Interviewer: The target is a carrier domain-containing protein from Actinomycetes: MDRTIHAQVLDIVREALRLDDFDPAWDFFDLGADSLTVVRIVELVRDRCGADVWITDAFDAPDVDAFAELAATRGPAADGNSAPAPVDAP

The starting design is a 93-residue minibinder: SEEEKREAVIRELEKEIREVAKEAQEMEEKLEKGEVSEEEIEEIIRVLNEEIRALKEFLKALEKAGDPGDKQLIKLVKFFIKVLKDFIKLLKN

Structure prediction before any mutation:
Amino acid sequence: MDRTIHAQVLDIVREALRLDDFDPAWDFFDLGADSLTVVRIVELVRDRCGADVWITDAFDAPDVDAFAELAATRGPAADGNSAPAPVDAP
Amino acid sequence: SEEEKREAVIRELEKEIREVAKEAQEMEEKLEKGEVSEEEIEEIIRVLNEEIRALKEFLKALEKAGDPGDKQLIKLVKFFIKVLKDFIKLLKN
Repeated sequence: MDRTIHAQVLDIVREALRLDDFDPAWDFFDLGADSLTVVRIVELVRDRCGADVWITDAFDAPDVDAFAELAATRGPAADGNSAPAPVDAP
Repeated sequence: SEEEKREAVIRELEKEIREVAKEAQEMEEKLEKGEVSEEEIEEIIRVLNEEIRALKEFLKALEKAGDPGDKQLIKLVKFFIKVLKDFIKLLKN
């Protein structure tokens, strides 16, 4: 099942903060992130989602949901995978 | 232009922050394995404190200048100082 970039970002945040669940209406620091974790989240979002987001985007976001929405607007594929297909799967 | 120069500084600072965060992650792994001596930790903390001092002087100069165009740069410098402080916390824990 395809996941949106928004959903992928929320999964990255949950993994990075080691949370079972979280309210994306909270900002990163309210959820217990330190600055190092915020930088890691940005790097993971850039690497896994291909989203052109910056540390200042995460720092200035009012909450995690706003950051995830921004990332979704800056990815190479917002809802479909428009990136080159992987080499043939078995 | 002055705006292009400011943007270049911001991009360079973001690159440096990413490098420091990567170093912090690598150091966290070494600490868990017992691969870092107390003397190495103290030296790293000394270097990080020197960088914090330099950034605080830069921040002070930016705030004294009062240029409204520096608002984002000031936020990023403050964030970098916080990154370095969080790295020091990691080393002390």

Where do they meet?

Designer: The binder's first and third helices cover the target's hydrophobic Leu36, Val39, Trp54, Ile55 and Phe59, bordered by its charged Asp34, Arg40, Glu43, Arg46 and Asp60. Every structure and effect on binding is a computer model's judgment, not a measurement.

Interviewer: The first trial swaps binder isoleucine 17 to leucine and alanine 24 to leucine. Ile17 rests on target Val39 and Ile55, and Ala24 on target Leu36. What happens?

Designer: Computed binding goes down, so the start remains the working design. Leu17 keeps only Ile55, Leu24 has no stable contact, and binder Arg18 and Asp86 lose some packing. Shape probably matters here as well as hydrophobicity.

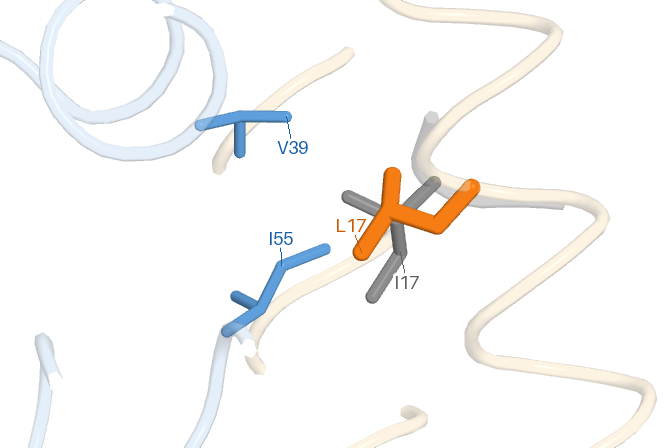
Isoleucine 17 to leucine, with the old side chain gray, the new one orange, and target Val39 and Ile55 blue. In every panel, a dashed line is a polar contact in that particular model; the discussion ignores those that don't recur across predictions.

Interviewer: What about glutamate 14 to aspartate and lysine 82 to glutamine? Glu14 touches target Trp54 and Ile55 and hydrogen-bonds to Ile55 and Thr56, while Lys82 meets target Ser35.

Designer: This version is predicted to bind more tightly, and both swaps stay. Asp14 keeps the packing and the Ile55 backbone bond but releases Thr56, and Gln82 only grazes Ser35. These contacts don't explain the gain.

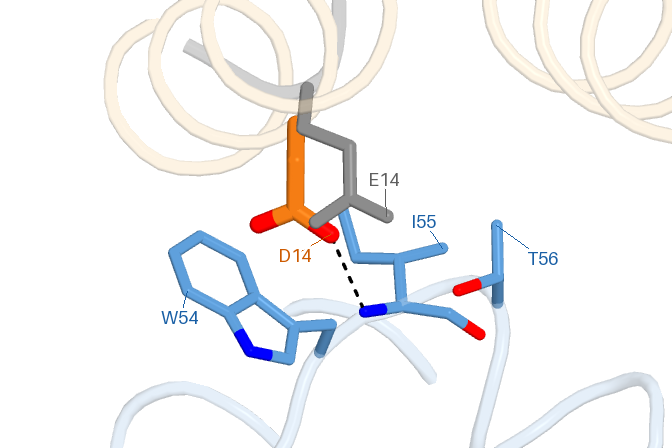
Glutamate 14 to aspartate, beside target Trp54, Ile55 and Thr56.

Interviewer: Next come arginine 11 to lysine and aspartate 14 to asparagine. Both old residues lean on target Trp54, and Asp14 also on Ile55.

Designer: The pair is predicted to be damaging and is dropped. Lys11 leaves Trp54, while Asn14 keeps the backbone bond but stops packing against Ile55. Either loss could contribute.

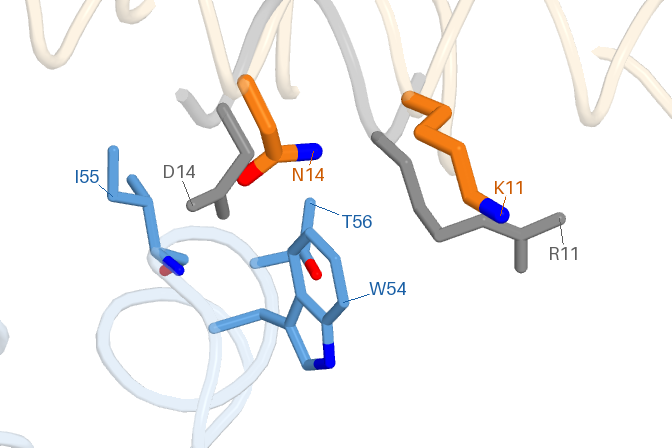
Aspartate 14 to asparagine and arginine 11 to lysine, with target Trp54, Ile55 and Thr56.

Interviewer: And aspartate 14 to asparagine with glutamine 25 to methionine? Gln25 just brushes target Arg40.

Designer: That design is predicted to bind more weakly, so neither is kept. Met25 reaches target Leu36, but Asn14 again loses its Ile55 packing. The repetition suggests that aspartate suits this spot better, though neither trial isolates it.

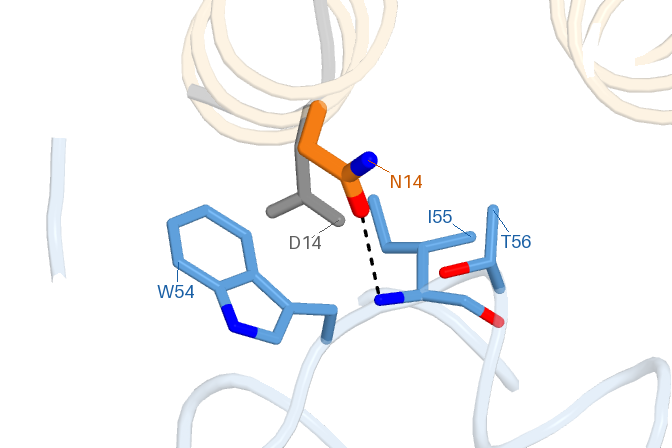
Aspartate 14 to asparagine, near target Trp54, Ile55 and Thr56.

Interviewer: How about arginine 18 to valine and glutamine 72 to lysine? Arg18 lies against target Val39, Glu43 and Arg46. Gln72 touches target Thr56 and hydrogen-bonds to Asp60.

Designer: Computed binding goes up, and both join the working design. Val18 still meets Val39 and Glu43, and Lys72 keeps Thr56. Binder Lys22 now reaches Glu43, and Asp14 gains a salt bridge to target Arg46. Removing a positive charge beside Arg46 plausibly relieves repulsion and frees it to pair.

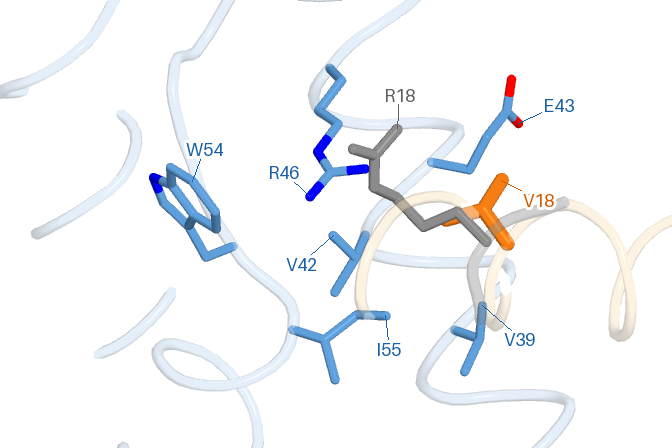
Arginine 18 to valine, among target Val39, Val42, Glu43, Arg46, Trp54 and Ile55.

Interviewer: Now take glutamine 25 to arginine and aspartate 70 to asparagine. Gln25 skims target Arg40, and Asp70, in a loop, has no lasting target contact.

Designer: The result is predicted to bind better, so both carry forward. Arg25 lies against Arg40, while Asn70 remains off the interface. Arginines can stack their flat ends despite sharing a charge, which might help here, but the loop swap could also contribute.

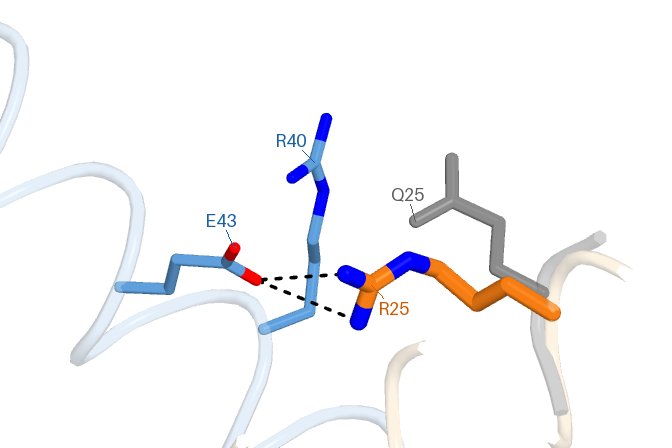
Glutamine 25 to arginine, with target Arg40 and Glu43.

Interviewer: What of isoleucine 10 to methionine and serine 37 to aspartate? Neither binder residue steadily touches the target.

Designer: They are predicted to be tolerated, without a gain, so the working design stands. Met10 grazes target Trp54 and Thr56, and Asp37, in a loop, finds no partner. Both seem peripheral, although binder Gln82 slips off Ser35.

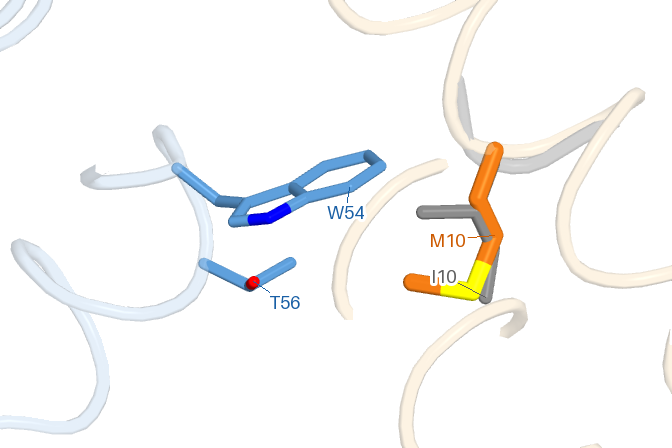
Isoleucine 10 to methionine, near target Trp54 and Thr56.

Interviewer: And glutamate 7 to glutamine with arginine 11 to lysine? Glu7 is off the interface, while Arg11 rests on target Trp54.

Designer: Computed binding holds about level, and neither is adopted. Gln7 stays clear, and this time Lys11 keeps Trp54. Lysine can apparently supply similar packing.

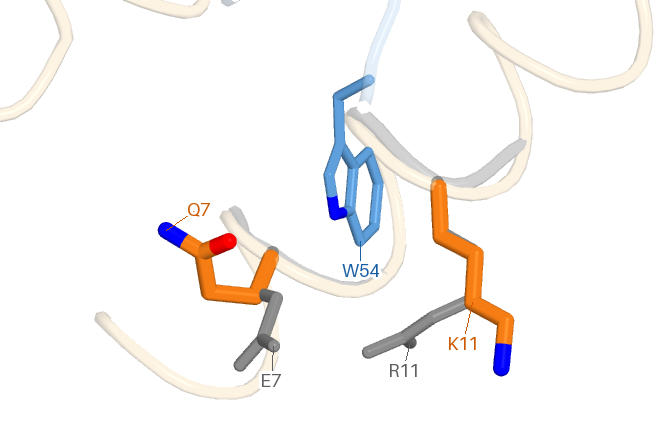
Arginine 11 to lysine and glutamate 7 to glutamine, with target Trp54.

Interviewer: Next are arginine 25 to alanine and lysine 72 to glutamine. Arg25 touches target Arg40, and Lys72 meets target Thr56 and by now forms a salt bridge with Asp60.

Designer: This design is predicted to bind far worse and is set aside. Ala25 makes no stable contact, and Gln72 keeps only a hydrogen bond to Asp60. Loosening both helices at once may explain the size of the drop.

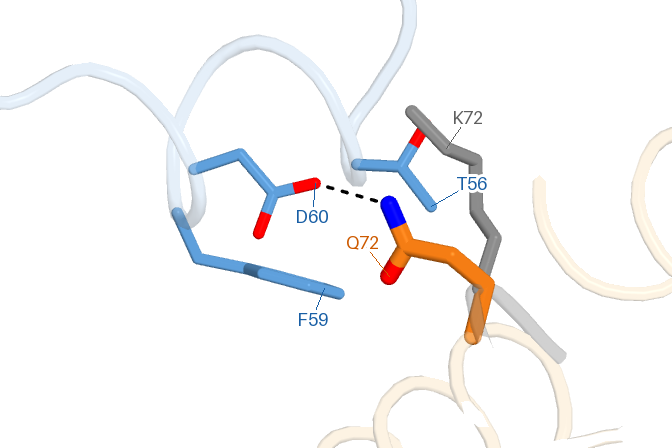
Lysine 72 to glutamine, beside target Thr56, Phe59 and Asp60.

Interviewer: What about aspartate 14 to tryptophan and phenylalanine 87 to lysine? Asp14 engages target Arg46, Trp54 and Ile55, and Phe87 brushes target Leu36.

Designer: Computed binding goes down sharply, so both are discarded. Trp14 meets target Val42, Trp54 and Ile55, but the salt bridge and backbone bond vanish, and binder Arg11 and Leu76 lose packing. Lys87 still brushes Leu36. Bulk probably cannot replace aspartate's polar contacts, though losing Phe87 may matter too.

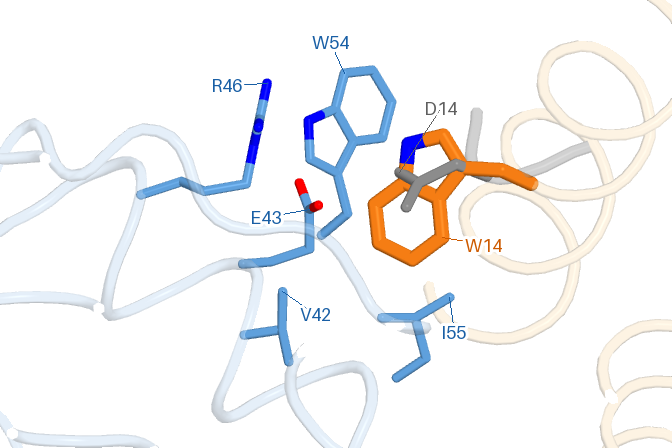
Aspartate 14 to tryptophan, among target Val42, Glu43, Arg46, Trp54 and Ile55.

Interviewer: And arginine 25 to lysine with phenylalanine 79 to tryptophan? Arg25 leans on target Arg40, while Phe79 nestles among target Ser35, Val38, Val39, Ile55 and Phe59.

Designer: The variant is predicted to bind more weakly and isn't kept. Lys25 stays near Arg40's like charge without the packing. Trp79 touches only target Phe29 and Phe59, and binder Lys75 and Leu76 lose Phe59. The larger ring may not fit the same hollow.

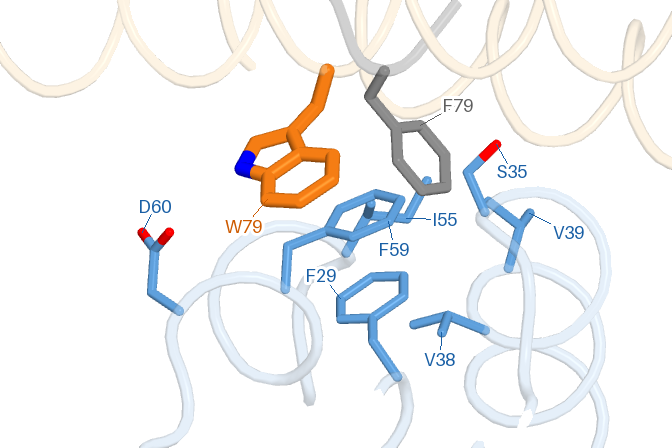
Phenylalanine 79 to tryptophan, with target residues including Phe29, Val39, Ile55 and Phe59.

Interviewer: How do lysine 72 to isoleucine and leucine 76 to phenylalanine fare? Lys72 contacts target Thr56 and Asp60, and Leu76 covers target Ile55, Thr56 and Phe59.

Designer: They are predicted to be damaging, so the working design stays. Ile72 loses its hold, salt bridge included. Phe76 meets Trp54 and Thr56, and neither it nor binder Lys75 covers Phe59. Lost charge pairing and displaced packing are both plausible causes.

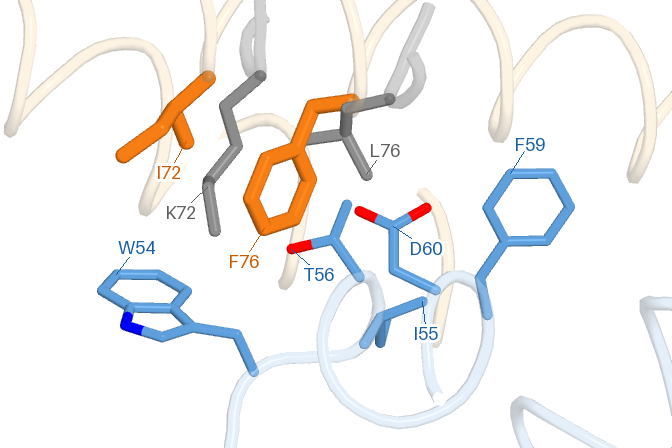
Leucine 76 to phenylalanine and lysine 72 to isoleucine, with target Trp54, Ile55, Thr56, Phe59 and Asp60.

Interviewer: Consider alanine 24 to tryptophan and valine 83 to glutamine. The old residues touch target Leu36 and Ser35, respectively.

Designer: That design is predicted to bind much more weakly and is dropped. Trp24 keeps Leu36, but Gln83 leaves Ser35 and only skims Leu36. Binder Ala21, Arg25 and Lys75 all lose packing, suggesting that the larger side chains disturb how the helices sit.

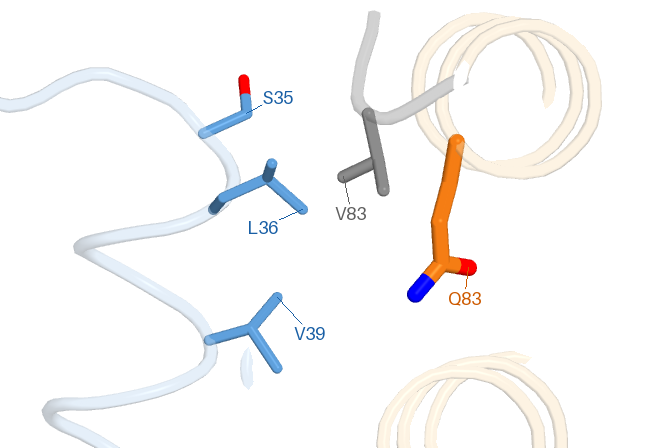
Valine 83 to glutamine, near target Ser35, Leu36 and Val39.

Interviewer: What about arginine 11 to isoleucine and lysine 75 to glutamine? Arg11 touches target Trp54, while Lys75 lies on target Phe59 and pairs with Asp60.

Designer: Computed binding is essentially unchanged, and neither is taken up. Ile11 keeps Trp54, and Gln75 keeps Phe59 without the salt bridge. Packing seems more important than charge at these positions.

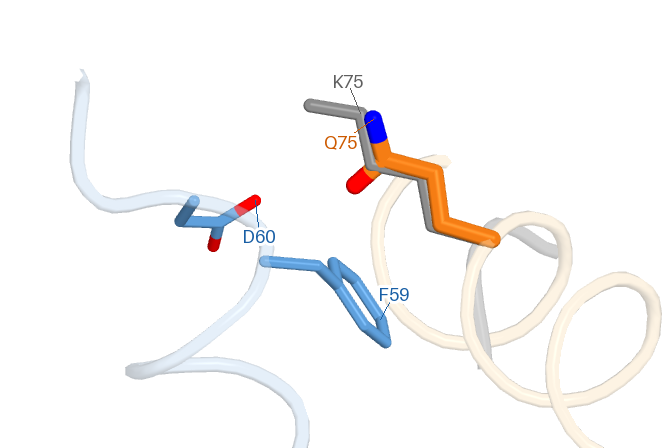
Lysine 75 to glutamine, beside target Phe59 and Asp60.

Interviewer: And leucine 76 to phenylalanine with glutamine 82 to leucine? Leu76 spans target Ile55, Thr56 and Phe59, and Gln82 rests on target Ser35.

Designer: This one is predicted to bind worse, so neither stays. Leu82 keeps Ser35, but Phe76 again trades Ile55 and Phe59 for Trp54, and Lys75 again leaves Phe59. The recurring pattern points to the ring as a poor fit.

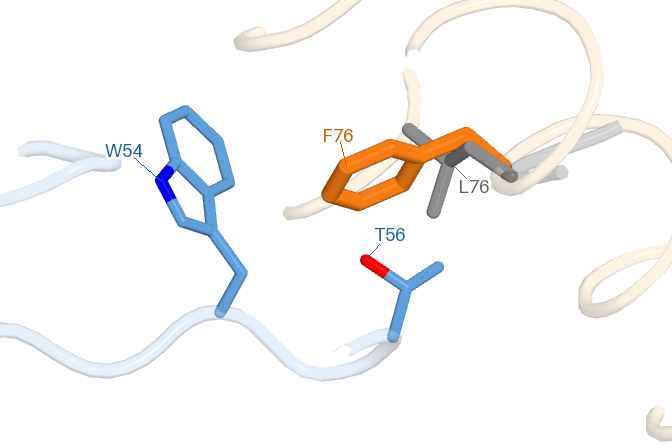
Leucine 76 to phenylalanine, with the old binder overlaid on the new pose beside target Trp54 and Thr56.

Interviewer: What happens with phenylalanine 79 to isoleucine and aspartate 86 to alanine? Phe79 spans the target patch from Ser35 to Phe59. Asp86 hydrogen-bonds to target Ser35, touches Leu36 and sits near Asp34.

Designer: The pair is predicted to be tolerated, with no gain, and isn't adopted. Ile79 meets target Ile55, Thr56 and Phe59, and Ala86 keeps only Leu36. Relieving repulsion from Asp34 might offset the lost bonds and packing.

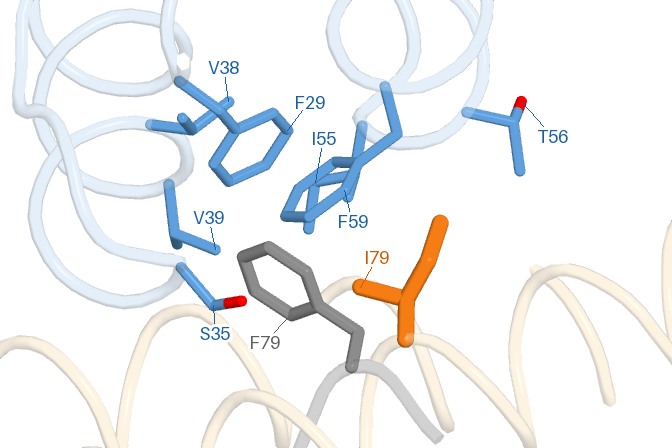
Phenylalanine 79 to isoleucine, with target residues including Ser35, Val39, Ile55, Thr56 and Phe59.

Interviewer: Which design comes out best?

Designer: The working design with Asp14, Val18, Arg25, Asn70, Lys72 and Gln82 has a confidently modelled interface and is predicted to bind far more tightly than the start: SEEEKREAVIRELDKEIVEVAKEAREMEEKLEKGEVSEEEIEEIIRVLNEEIRALKEFLKALEKAGDPGNKKLIKLVKFFIQVLKDFIKLLKN

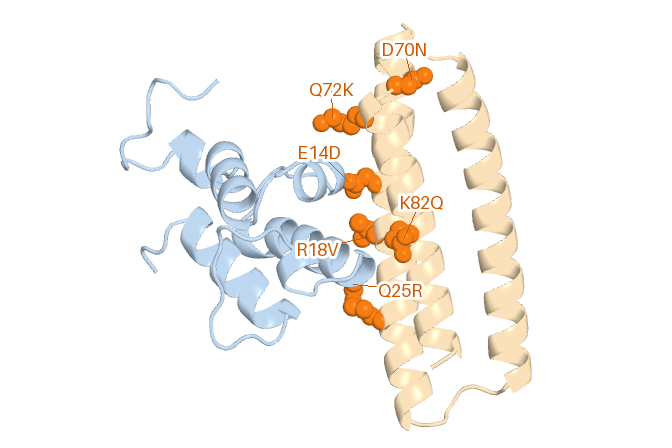
The final complex, with the target pale blue, the binder pale orange and side chains that differ from the start as orange spheres.

Interviewer: So what does this target want from a binder?

Designer: The predictions favor a closely fitted hydrophobic center: binder Ile17, Leu76 and Phe79 over target Val39, Ile55 and Phe59, with compact Ala21, Ala24 and Val83 alongside. Around it they favor Asp14 bonding to target Arg46 and the Ile55 backbone, uncharged Val18 nearby, Arg25 against target Arg40, and Lys72 facing target Asp60. Binder positions 11 and 75 look flexible as long as their packing survives.

Because the swaps come in pairs, each preference is an inference. Still, the predictions argue against leucine at binder position 17, larger side chains at 24, 76, 79 and 83, and giving up Asp14, Arg25 or Lys72.